Design review of a nanobody against a bacterial DUF6922 domain-containing protein

Target, the DUF6922 domain-containing protein: MQSNLPKNLNKYFWDTNISNLSLEKNSTYIIERLLELGDLNELEWLNKNYSKEQISKILQSSRRISPKTGNFFSIYYGIPKESLVCMKKHSI

Starting nanobody, numbered sequentially along the chain: EVQLVESGGGLVQAGGSLRLSCAASGSISSNNVMGWYRQAPGKQRVVVASITSSGSTVYSNSVKGRFTISRDNAKNTVYLQMNSLKPEDTAVYYCWLYTSEKRIYWGQGTQVTVSS

Co-folded model of the target and the binder:
């Protein structure tokens, strides 16, 4: 189990020292940031370090994820789009 | 530009198997996600499975253990092996491709019909 983020992720976490982040304690922050800003390499990392259930729960409750990001990951993880907070206010 | 062509659908008896293929052509970055969803007439689409270019997979609970997604990166082709088919699996199966540029491409679909 990795306790620290890989250094190549520094560019996604400009507002903190990445070595101070805990995968367990900072999971919401890490998941939200990488879903929104990461590419497919970061998606692979997320899937190896967090469960589908953990990621899906964040997708459903987060107000920091854009509708575009929510749309893709609802398809990828098999979650109804209507259950995502980020899509409810922008679904017209 | 990017085109997705599904094949392998058809009619099969319950308990049978089918293998779907979807070939992607055009200008496609090597890092992508391919997957399947299905839709029966008058019903909402149901996500089936996805696979990244590195081989990580996600399955819906309704197909886990019965369906297997795989891919051939050299051919940009994704496969769906469907075993132990049920009448409830009857649907049009659509292939999709998600690129590193955050674009989604959709296939035209292939019909799968499972008779009881």
């Amino acid at each position: 189990m990795q306790s620290n983020l890989p250094k190549n992720l520094n560019k996604y976490f400009w507002d903190t020292n990445i070595s101070n982040l805990s995968l367990e304690k900072n999971s919401t922050y890490i998941i939200e940031r990488l879903l929104e800003l990461g590419d497919l390499n970061e998606l692979e990392w997320l899937n190896k370090n967090y469960s589908k259930e953990q990621i899906s729960k964040i997708l459903q409750s987060s107000r920091r994820i854009s509708p575009k990001t929510g749309n893709f990951f609802s398809i990828y993880y098999g979650i109804p789009k209507e259950s995502l907070v980020c899509m409810k206010k922008h679904s017209i | 530009e990017v085109q997705l062509v599904e094949s392998g659908g058809g009619l099969v008896q319950a308990g049978g198997s089918l293998r779907l293929s979807c070939a992607a052509s055009g200008s496609i970055s090597s890092n992508n996600v391919m997957g399947w969803y299905r839709q029966a007439p008058g019903k909402q689409r149901v996500v089936v499975a996805s696979i990244t270019s590195s081989g990580s997979t996600v399955y819906s609970n309704s197909v886990k253990g019965r369906f297997t997604i795989s891919r051939d990166n050299a051919k940009n082709t994704v496969y769906l092996q469907m075993n132990s088919l049920k009448p409830e699996d009857t649907a049009v199966y659509y292939c999709w491709l998600y690129t590193s540029e955050k674009r989604i491409y959709w296939g035209q679909g292939t019909q799968v019909t499972v008779s009881s």

All structures and effects on binding described here were computed, not measured.

The first mutant combined p.Ser54Asp and p.Ser56Gly in CDR2, where both serines had hydrogen-bonded to the target's Glu44. The pair was predicted to bind worse than the starting design, which remained the reference. No reliable pose emerged, but removing both hydroxyls and placing a negative charge near a glutamate was plausibly unfavorable.

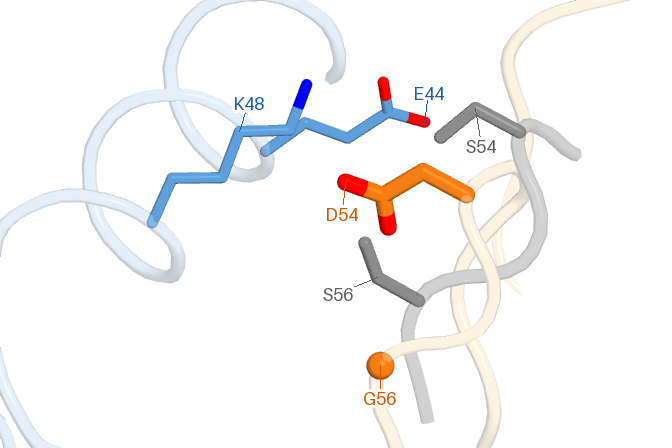
Substitutions p.Ser54Asp and p.Ser56Gly near the target's Glu44 and Lys48, with old side chains in gray, new ones in orange and target residues in blue. The close-ups each come from a single predicted structure, whose polar contacts are dashed; only those that persist from model to model count as bonds in the text.

Next, p.Ser50Gly removed a CDR2 side chain that had packed against the target's Tyr76. Applied to the reference, it disfavored predicted binding and was dropped. Its placement was uncertain, though glycine may have left a gap beside the ring or loosened the backbone.

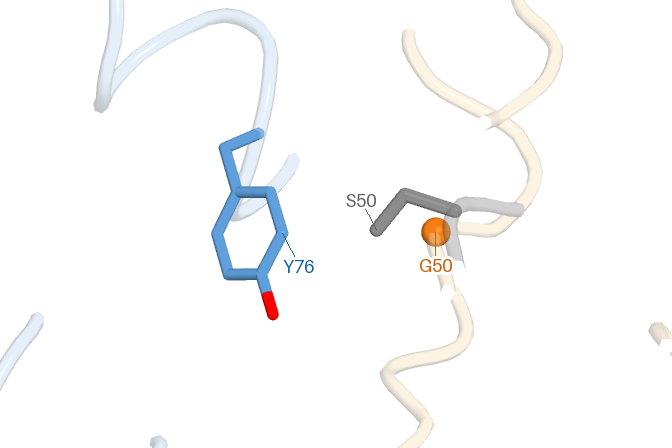
Substitution p.Ser50Gly beside the target's Tyr76.

At the same position, p.Ser50Arg put a long, charged residue in place of the serine touching the target's Tyr76. This mutant's affinity also seemed lower than the reference's in the prediction. Without a trustworthy pose, crowding was only a guess, but the two results suggested that the position suited a small side chain.

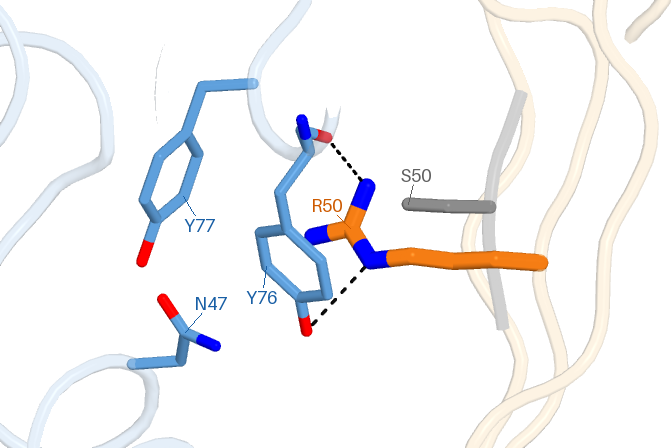
Substitution p.Ser50Arg with the target's Asn47, Tyr76 and Tyr77.

In CDR3, p.Lys102Tyr replaced a lysine that had hydrogen-bonded to the backbone of the target's Glu36. In terms of predicted binding, it was a step backward, and the lysine stayed. The complex could not be modelled with confidence; a rigid ring may have been unable to reach that backbone as a flexible amine had.

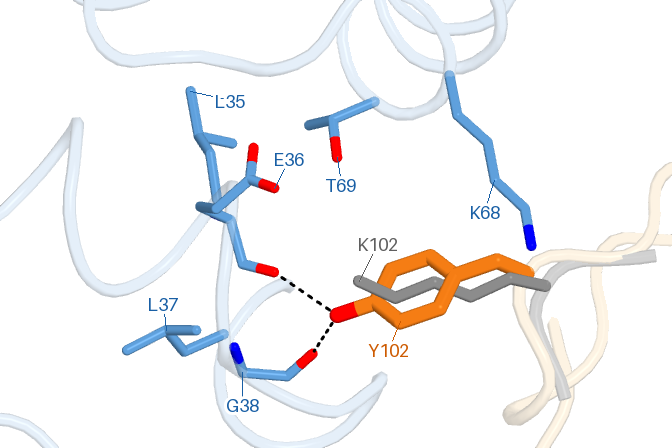
Substitution p.Lys102Tyr near the target's Leu35, Glu36, Gly38 and Lys68.

The substitution p.Tyr98Phe took the hydroxyl off a CDR3 ring that had rested against the target's Leu40 and Phe72. It was expected to leave the complex about as strong as before and was not adopted. The pose was uncertain, but the result implied that the hydroxyl contributed little.

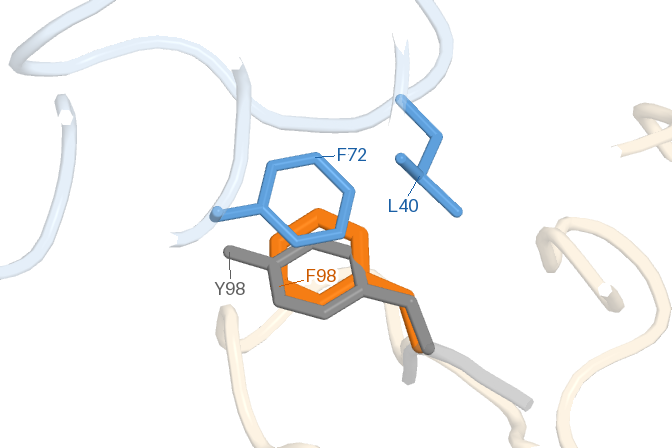
Substitution p.Tyr98Phe with the target's Leu40 and Phe72.

In CDR1, p.Asn31Tyr replaced an asparagine that had packed on the target's Leu40 and hydrogen-bonded to its Asn41. The prediction gave reason to expect weaker binding, so the reference stood. No dependable pose was found, although the larger ring might have disrupted a short polar contact.

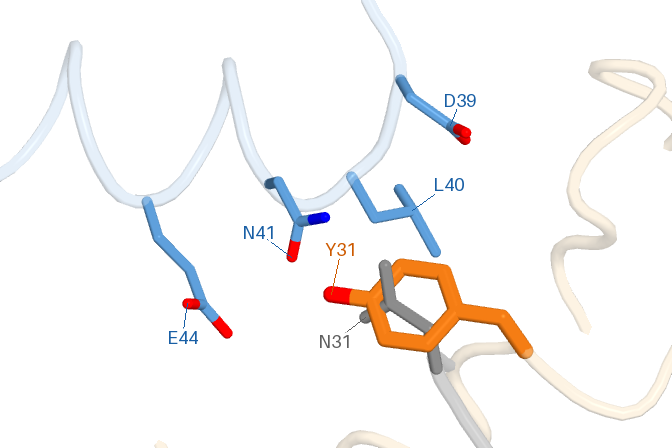
Substitution p.Asn31Tyr near the target's Asp39, Leu40, Asn41 and Glu44.

The substitution p.Val58Pro changed a CDR2 valine that had lain against the target's Tyr76. The mutant was predicted to bind much like the reference and was set aside. Its contacts could not be established, but the valine's particular shape apparently mattered little.

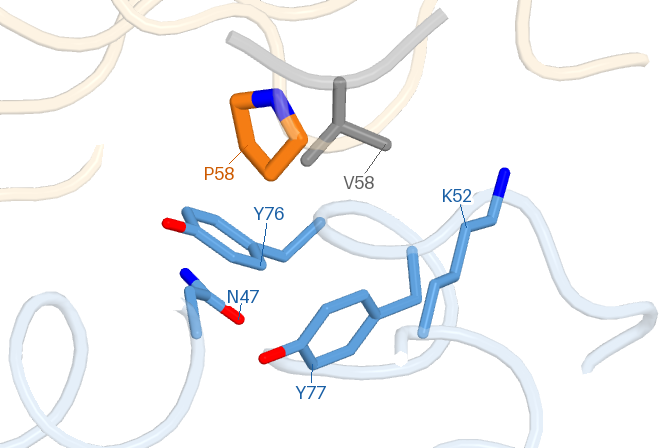
Substitution p.Val58Pro with the target's Asn47, Lys52, Tyr76 and Tyr77.

That valine's contact with the target's Tyr76 was altered again by p.Val58Tyr, paired with p.Tyr59Gln at a neighbor that had only grazed the target's Lys52. Together they disfavored computed binding and were discarded. With two changes and no reliable pose, the cause remained unclear.

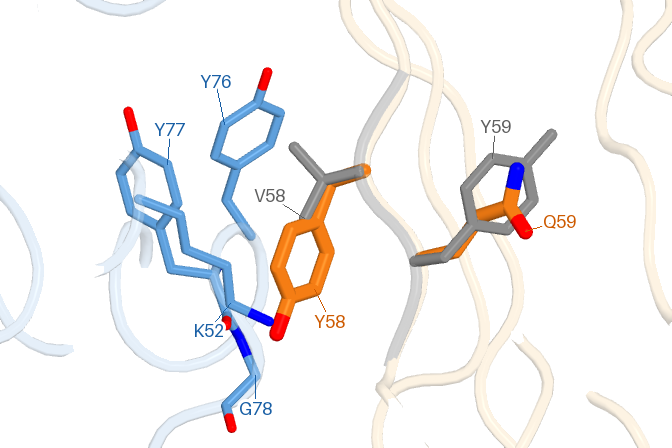
Substitutions p.Val58Tyr and p.Tyr59Gln laid onto the earlier design's pose, with the target's Lys52, Tyr76, Tyr77 and Gly78.

Back in CDR3, p.Tyr98Met exchanged the ring touching the target's Leu40 and Phe72 for a flexible thioether. Predicted affinity was far higher, and this mutant became the reference. Met98 packed on the target's Phe72, Ile75 and Tyr76. Elsewhere, the binder's Tyr37 took over from its Val47 in packing on the target's Ile75, while the binder's Lys102 gained packing on the target's Phe72 and a hydrogen bond to its Leu35 backbone. Methionine probably fitted this hydrophobic helical face in a way that neither tyrosine nor phenylalanine could, letting its neighbors settle.

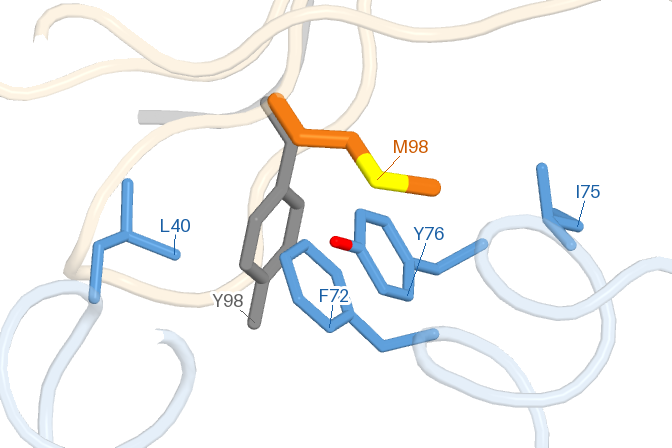
Substitution p.Tyr98Met with the target's Leu40, Phe72, Ile75 and Tyr76.

The next mutant joined p.Asn31Asp, at the residue contacting the target's Leu40 and Asn41, with p.Thr52Arg, at a CDR2 threonine that had packed against and hydrogen-bonded to the target's Glu44. For predicted binding this was a large step backward, and neither was kept. Arg52 formed a salt bridge with the target's Glu44, packed on its Leu40 and Asn41, and hydrogen-bonded to the latter. However, Asp31 only brushed the target's Leu40, and the binder's Val33, Val47 and Ser54 lost contacts with the target's Tyr76, Gly78 and Glu44, respectively. The salt bridge seemingly could not offset the wider disturbance.

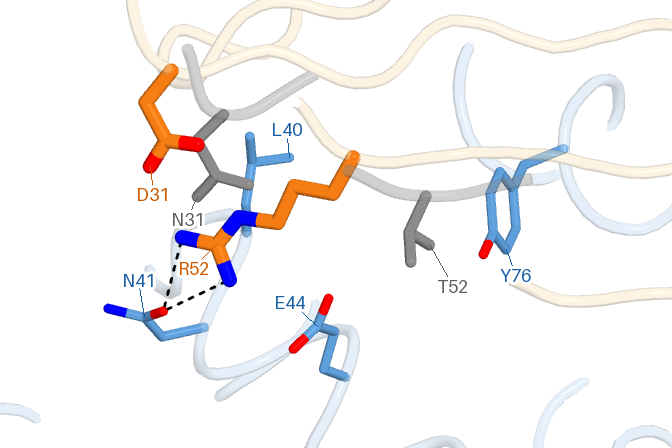
Substitutions p.Thr52Arg and p.Asn31Asp with the target's Leu40, Asn41, Glu44 and Tyr76.

Then p.Val33Ala shortened a CDR1 side chain packed on the target's Leu40 and Tyr76, while p.Thr99His changed a CDR3 residue that had scarcely reached the target's Leu40 and Phe72. The pair was expected to leave the complex's strength roughly unchanged and was not carried forward. Both new residues made only faint contact, and the binder's Met98 lost its packing on the target's Ile75. In possible compensation, the binder's Trp96 packed on the target's Ile75 and Tyr76, and the binder's Ser50 hydrogen-bonded to that tyrosine's backbone.

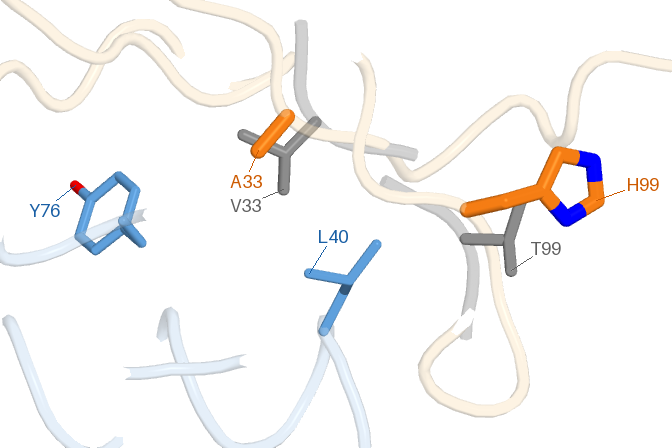
Substitutions p.Val33Ala and p.Thr99His with the target's Leu40 and Tyr76.

The substitutions p.Thr52Glu and p.Met98Ile replaced the threonine bonded to the target's Glu44 and the methionine packed on its Phe72, Ile75 and Tyr76. There was reason to expect much weaker binding, and both were dropped. No credible pose was obtained. Repulsion between glutamates or a poor fit of branched isoleucine could each have contributed.

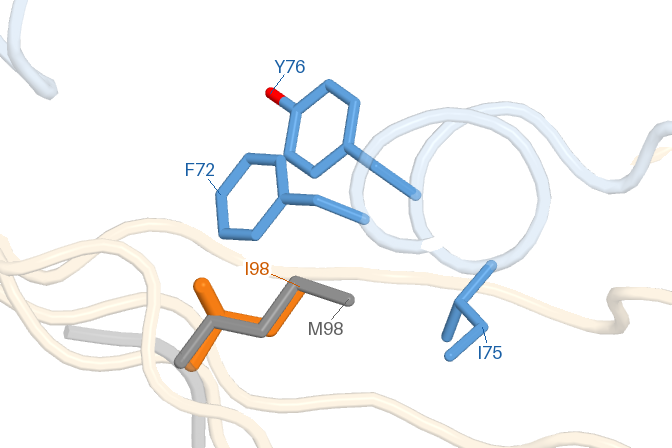
Substitution p.Met98Ile with the target's Phe72, Ile75 and Tyr76.

Within CDR3, p.Ser100Ala changed a serine at the fringe of the target's Asp39 and Leu40, and p.Ile104Phe enlarged a residue packed on the target's Phe72 and Ile75. The mutant was predicted to bind far worse, leaving the reference in place. Its geometry was uncertain; the ring may have crowded the helix, though the alanine's part was not tested separately.

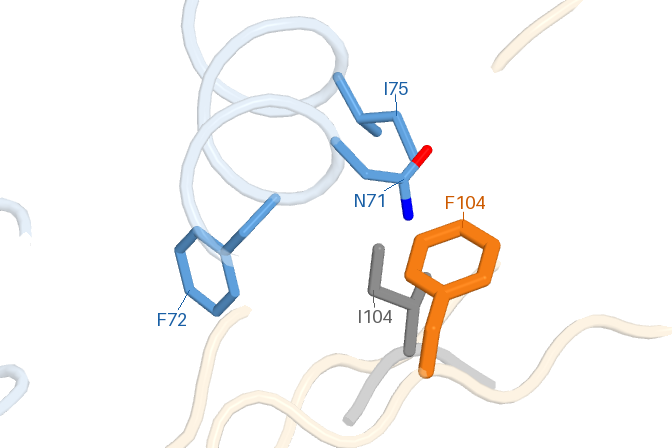
Substitution p.Ile104Phe with the target's Asn71, Phe72 and Ile75.

Another mutant paired p.Thr52Ser, at the threonine engaging the target's Glu44, with p.Ser100Asn, at the serine skimming its Asp39 and Leu40. The combination favored predicted binding and became the reference. Asn100 packed on the target's Asp39 and Leu40 and hydrogen-bonded to the Leu40 backbone. Ser52 made only slight contact with the target's Glu44, and the binder's Asn31 stopped packing on the target's Leu40. The amide's longer reach was a plausible source of the gain, but neither substitution was isolated.

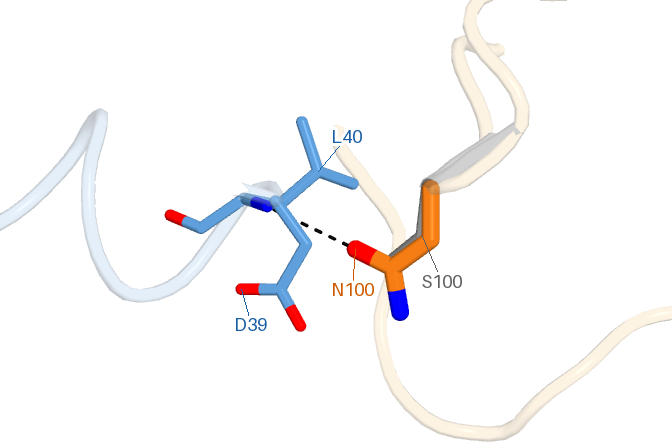
Substitution p.Ser100Asn with the target's Asp39 and Leu40.

Two leucines came next, through p.Met98Leu and p.Lys102Leu. The methionine had packed on the target's Phe72, Ile75 and Tyr76; the lysine had bonded to the backbone of the target's Leu35 and Glu36 and lain along its Thr69, Phe72 and Phe73. Computed affinity was far lower, and the mutant was rejected. The pose was unreliable, but leucine offered neither lysine's amine nor methionine's unbranched reach, and either loss might have mattered.

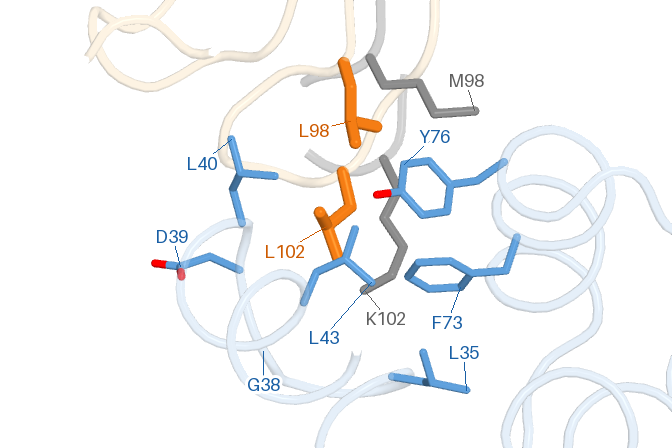
Substitutions p.Lys102Leu and p.Met98Leu near the target's Leu35, Gly38, Leu40, Phe73 and Tyr76.

The substitution p.Arg103Ile changed a CDR3 arginine that had made only glancing contact with the target's Phe72. For predicted binding it was neither a clear gain nor a clear loss, and the arginine stayed. Isoleucine was equally peripheral, which probably explained why the charge could go with so little effect.

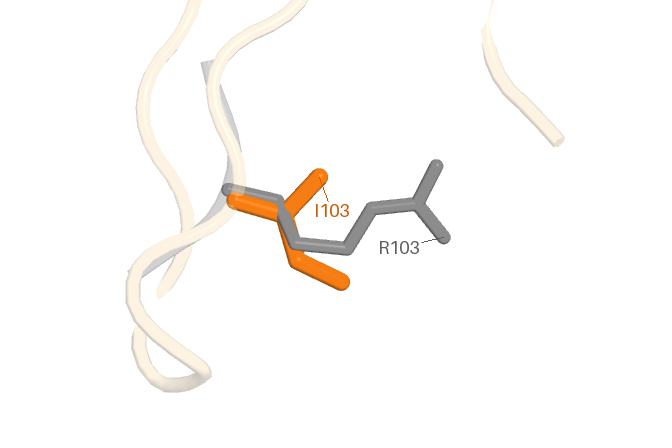
Substitution p.Arg103Ile, with no target residue close enough to be drawn.

Next, p.Ser54Tyr replaced a serine hydrogen-bonded to the target's Glu44, and p.Ile104Gln replaced the isoleucine against its Phe72 and Ile75. The pair was expected to weaken the complex greatly and was discarded. Tyr54 packed on the target's Glu44 without the hydrogen bond, and Gln104 hardly reached the target's Ile75. The binder's Glu101 also lost a backbone hydrogen bond to the target's Lys68, and the binder's Lys102 came off the target's Thr69. Both sides of the interface appeared to have loosened.

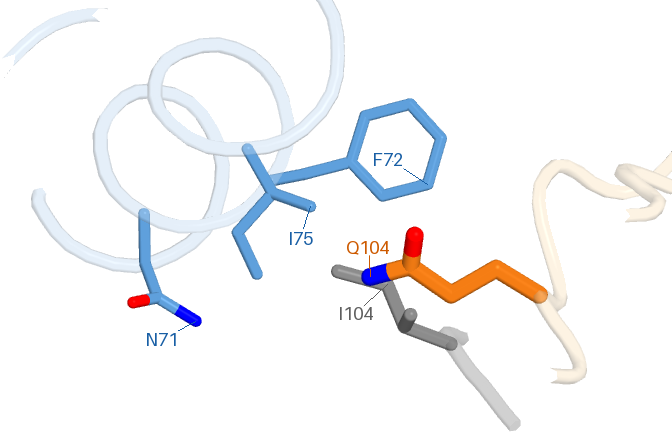
Substitution p.Ile104Gln with the target's Asn71, Phe72 and Ile75.

In CDR2, p.Ser56Phe replaced a serine bonded to the target's Glu44, and p.Val58Phe replaced a valine by then only just touching its Tyr76. The prediction gave reason to expect stronger binding, and this mutant became the reference. Phe56 packed on the target's Asn47 and Phe58 on its Lys52. Rings can cover the nonpolar parts of polar side chains, and here that may have outweighed the lost hydrogen bond. Their shares were unresolved, and the earlier p.Val58Tyr mutant argued against assuming that any ring at that position would help.

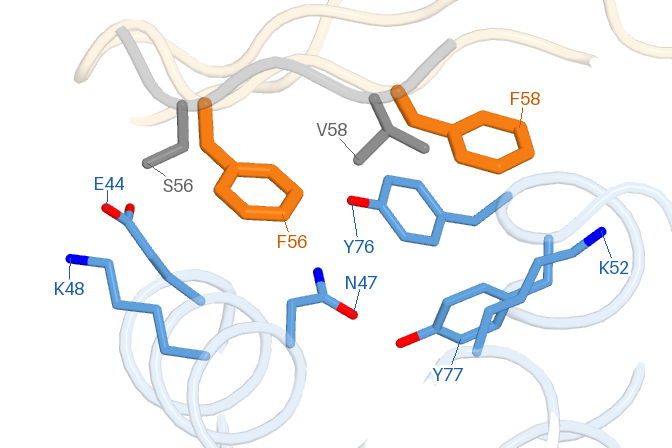
Substitutions p.Ser56Phe and p.Val58Phe near the target's Glu44, Asn47, Lys52 and Tyr76.

The substitution p.Phe56Leu changed the ring on the target's Asn47, while p.Lys102Asp reversed the charge of a lysine that had bonded to the backbone of the target's Leu35, Glu36 and Gly38 and packed on its Thr69, Phe72 and Phe73. The mutant was predicted to bind far worse and was dropped. Leu56 still packed on the target's Asn47, and the binder's Asn31 regained the target's Leu40. Asp102 packed on the target's Lys68 and Phe72 and formed a salt bridge with that lysine, but its position's backbone bonds vanished, as did the one from the binder's Glu101 to the target's Lys68. Aspartate cannot donate hydrogen bonds to carbonyls, making it the likelier, though unproven, cause.

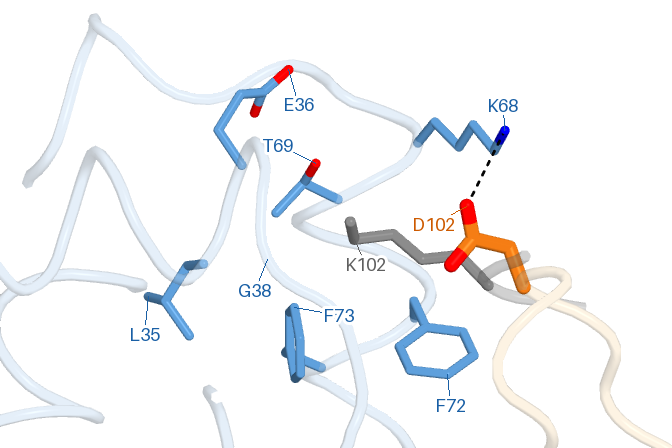
Substitution p.Lys102Asp near the target's Leu35, Glu36, Gly38, Lys68 and Phe72.

The best design overall carried p.Thr52Ser, p.Ser56Phe, p.Val58Phe, p.Tyr98Met and p.Ser100Asn. Its interface was modelled with confidence, and it was predicted to bind far better than the starting nanobody.

Final sequence: EVQLVESGGGLVQAGGSLRLSCAASGSISSNNVMGWYRQAPGKQRVVVASISSSGFTFYSNSVKGRFTISRDNAKNTVYLQMNSLKPEDTAVYYCWLMTNEKRIYWGQGTQVTVSS

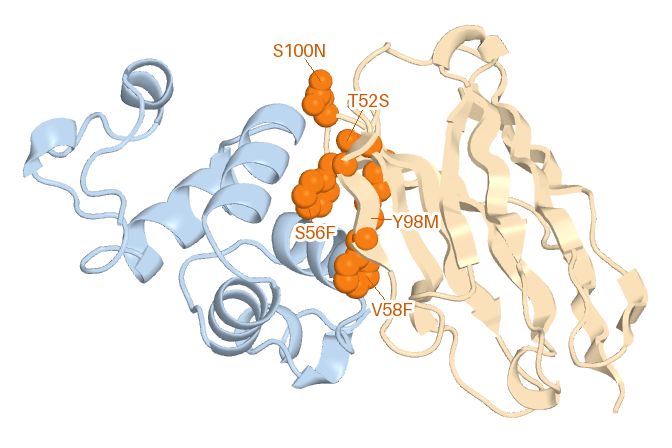
The whole final complex, with the target in pale blue, the binder in pale orange and side chains differing from the start as orange spheres.

The predictions favored close hydrophobic packing on the target's Phe72, Ile75 and Tyr76, centered on a flexible methionine at binder position 98, the only substitution to give a gain alone. The binder's Val33, Tyr37, Ile104 and Trp106 surrounded it. They also favored the binder's Lys102, whose chain lay along the target's Thr69, Phe72 and Phe73 while it bonded to the backbone of the target's Leu35, Glu36 and Gly38; every mutant replacing it was predicted to bind worse. Compact polar residues suited the target's Asp39, Leu40, Asn41 and Glu44, as supplied by the binder's Asn31, Ser52, Ser54 and Asn100. Paired phenylalanines at binder positions 56 and 58 extended the interface to the target's Asn47 and Lys52, while position 103 appeared tolerant.

In the binder, the predictions disfavored glycine or arginine at 50 and tyrosine at 31 or 102. On the weaker evidence of double mutants, they also disfavored charged or bulky residues at 52 and 54, branched residues at 98, and phenylalanine or glutamine at 104. Neither mutant that gained a salt bridge improved predicted binding, so preserving close packing and backbone hydrogen bonds appeared to matter more than adding charge pairs.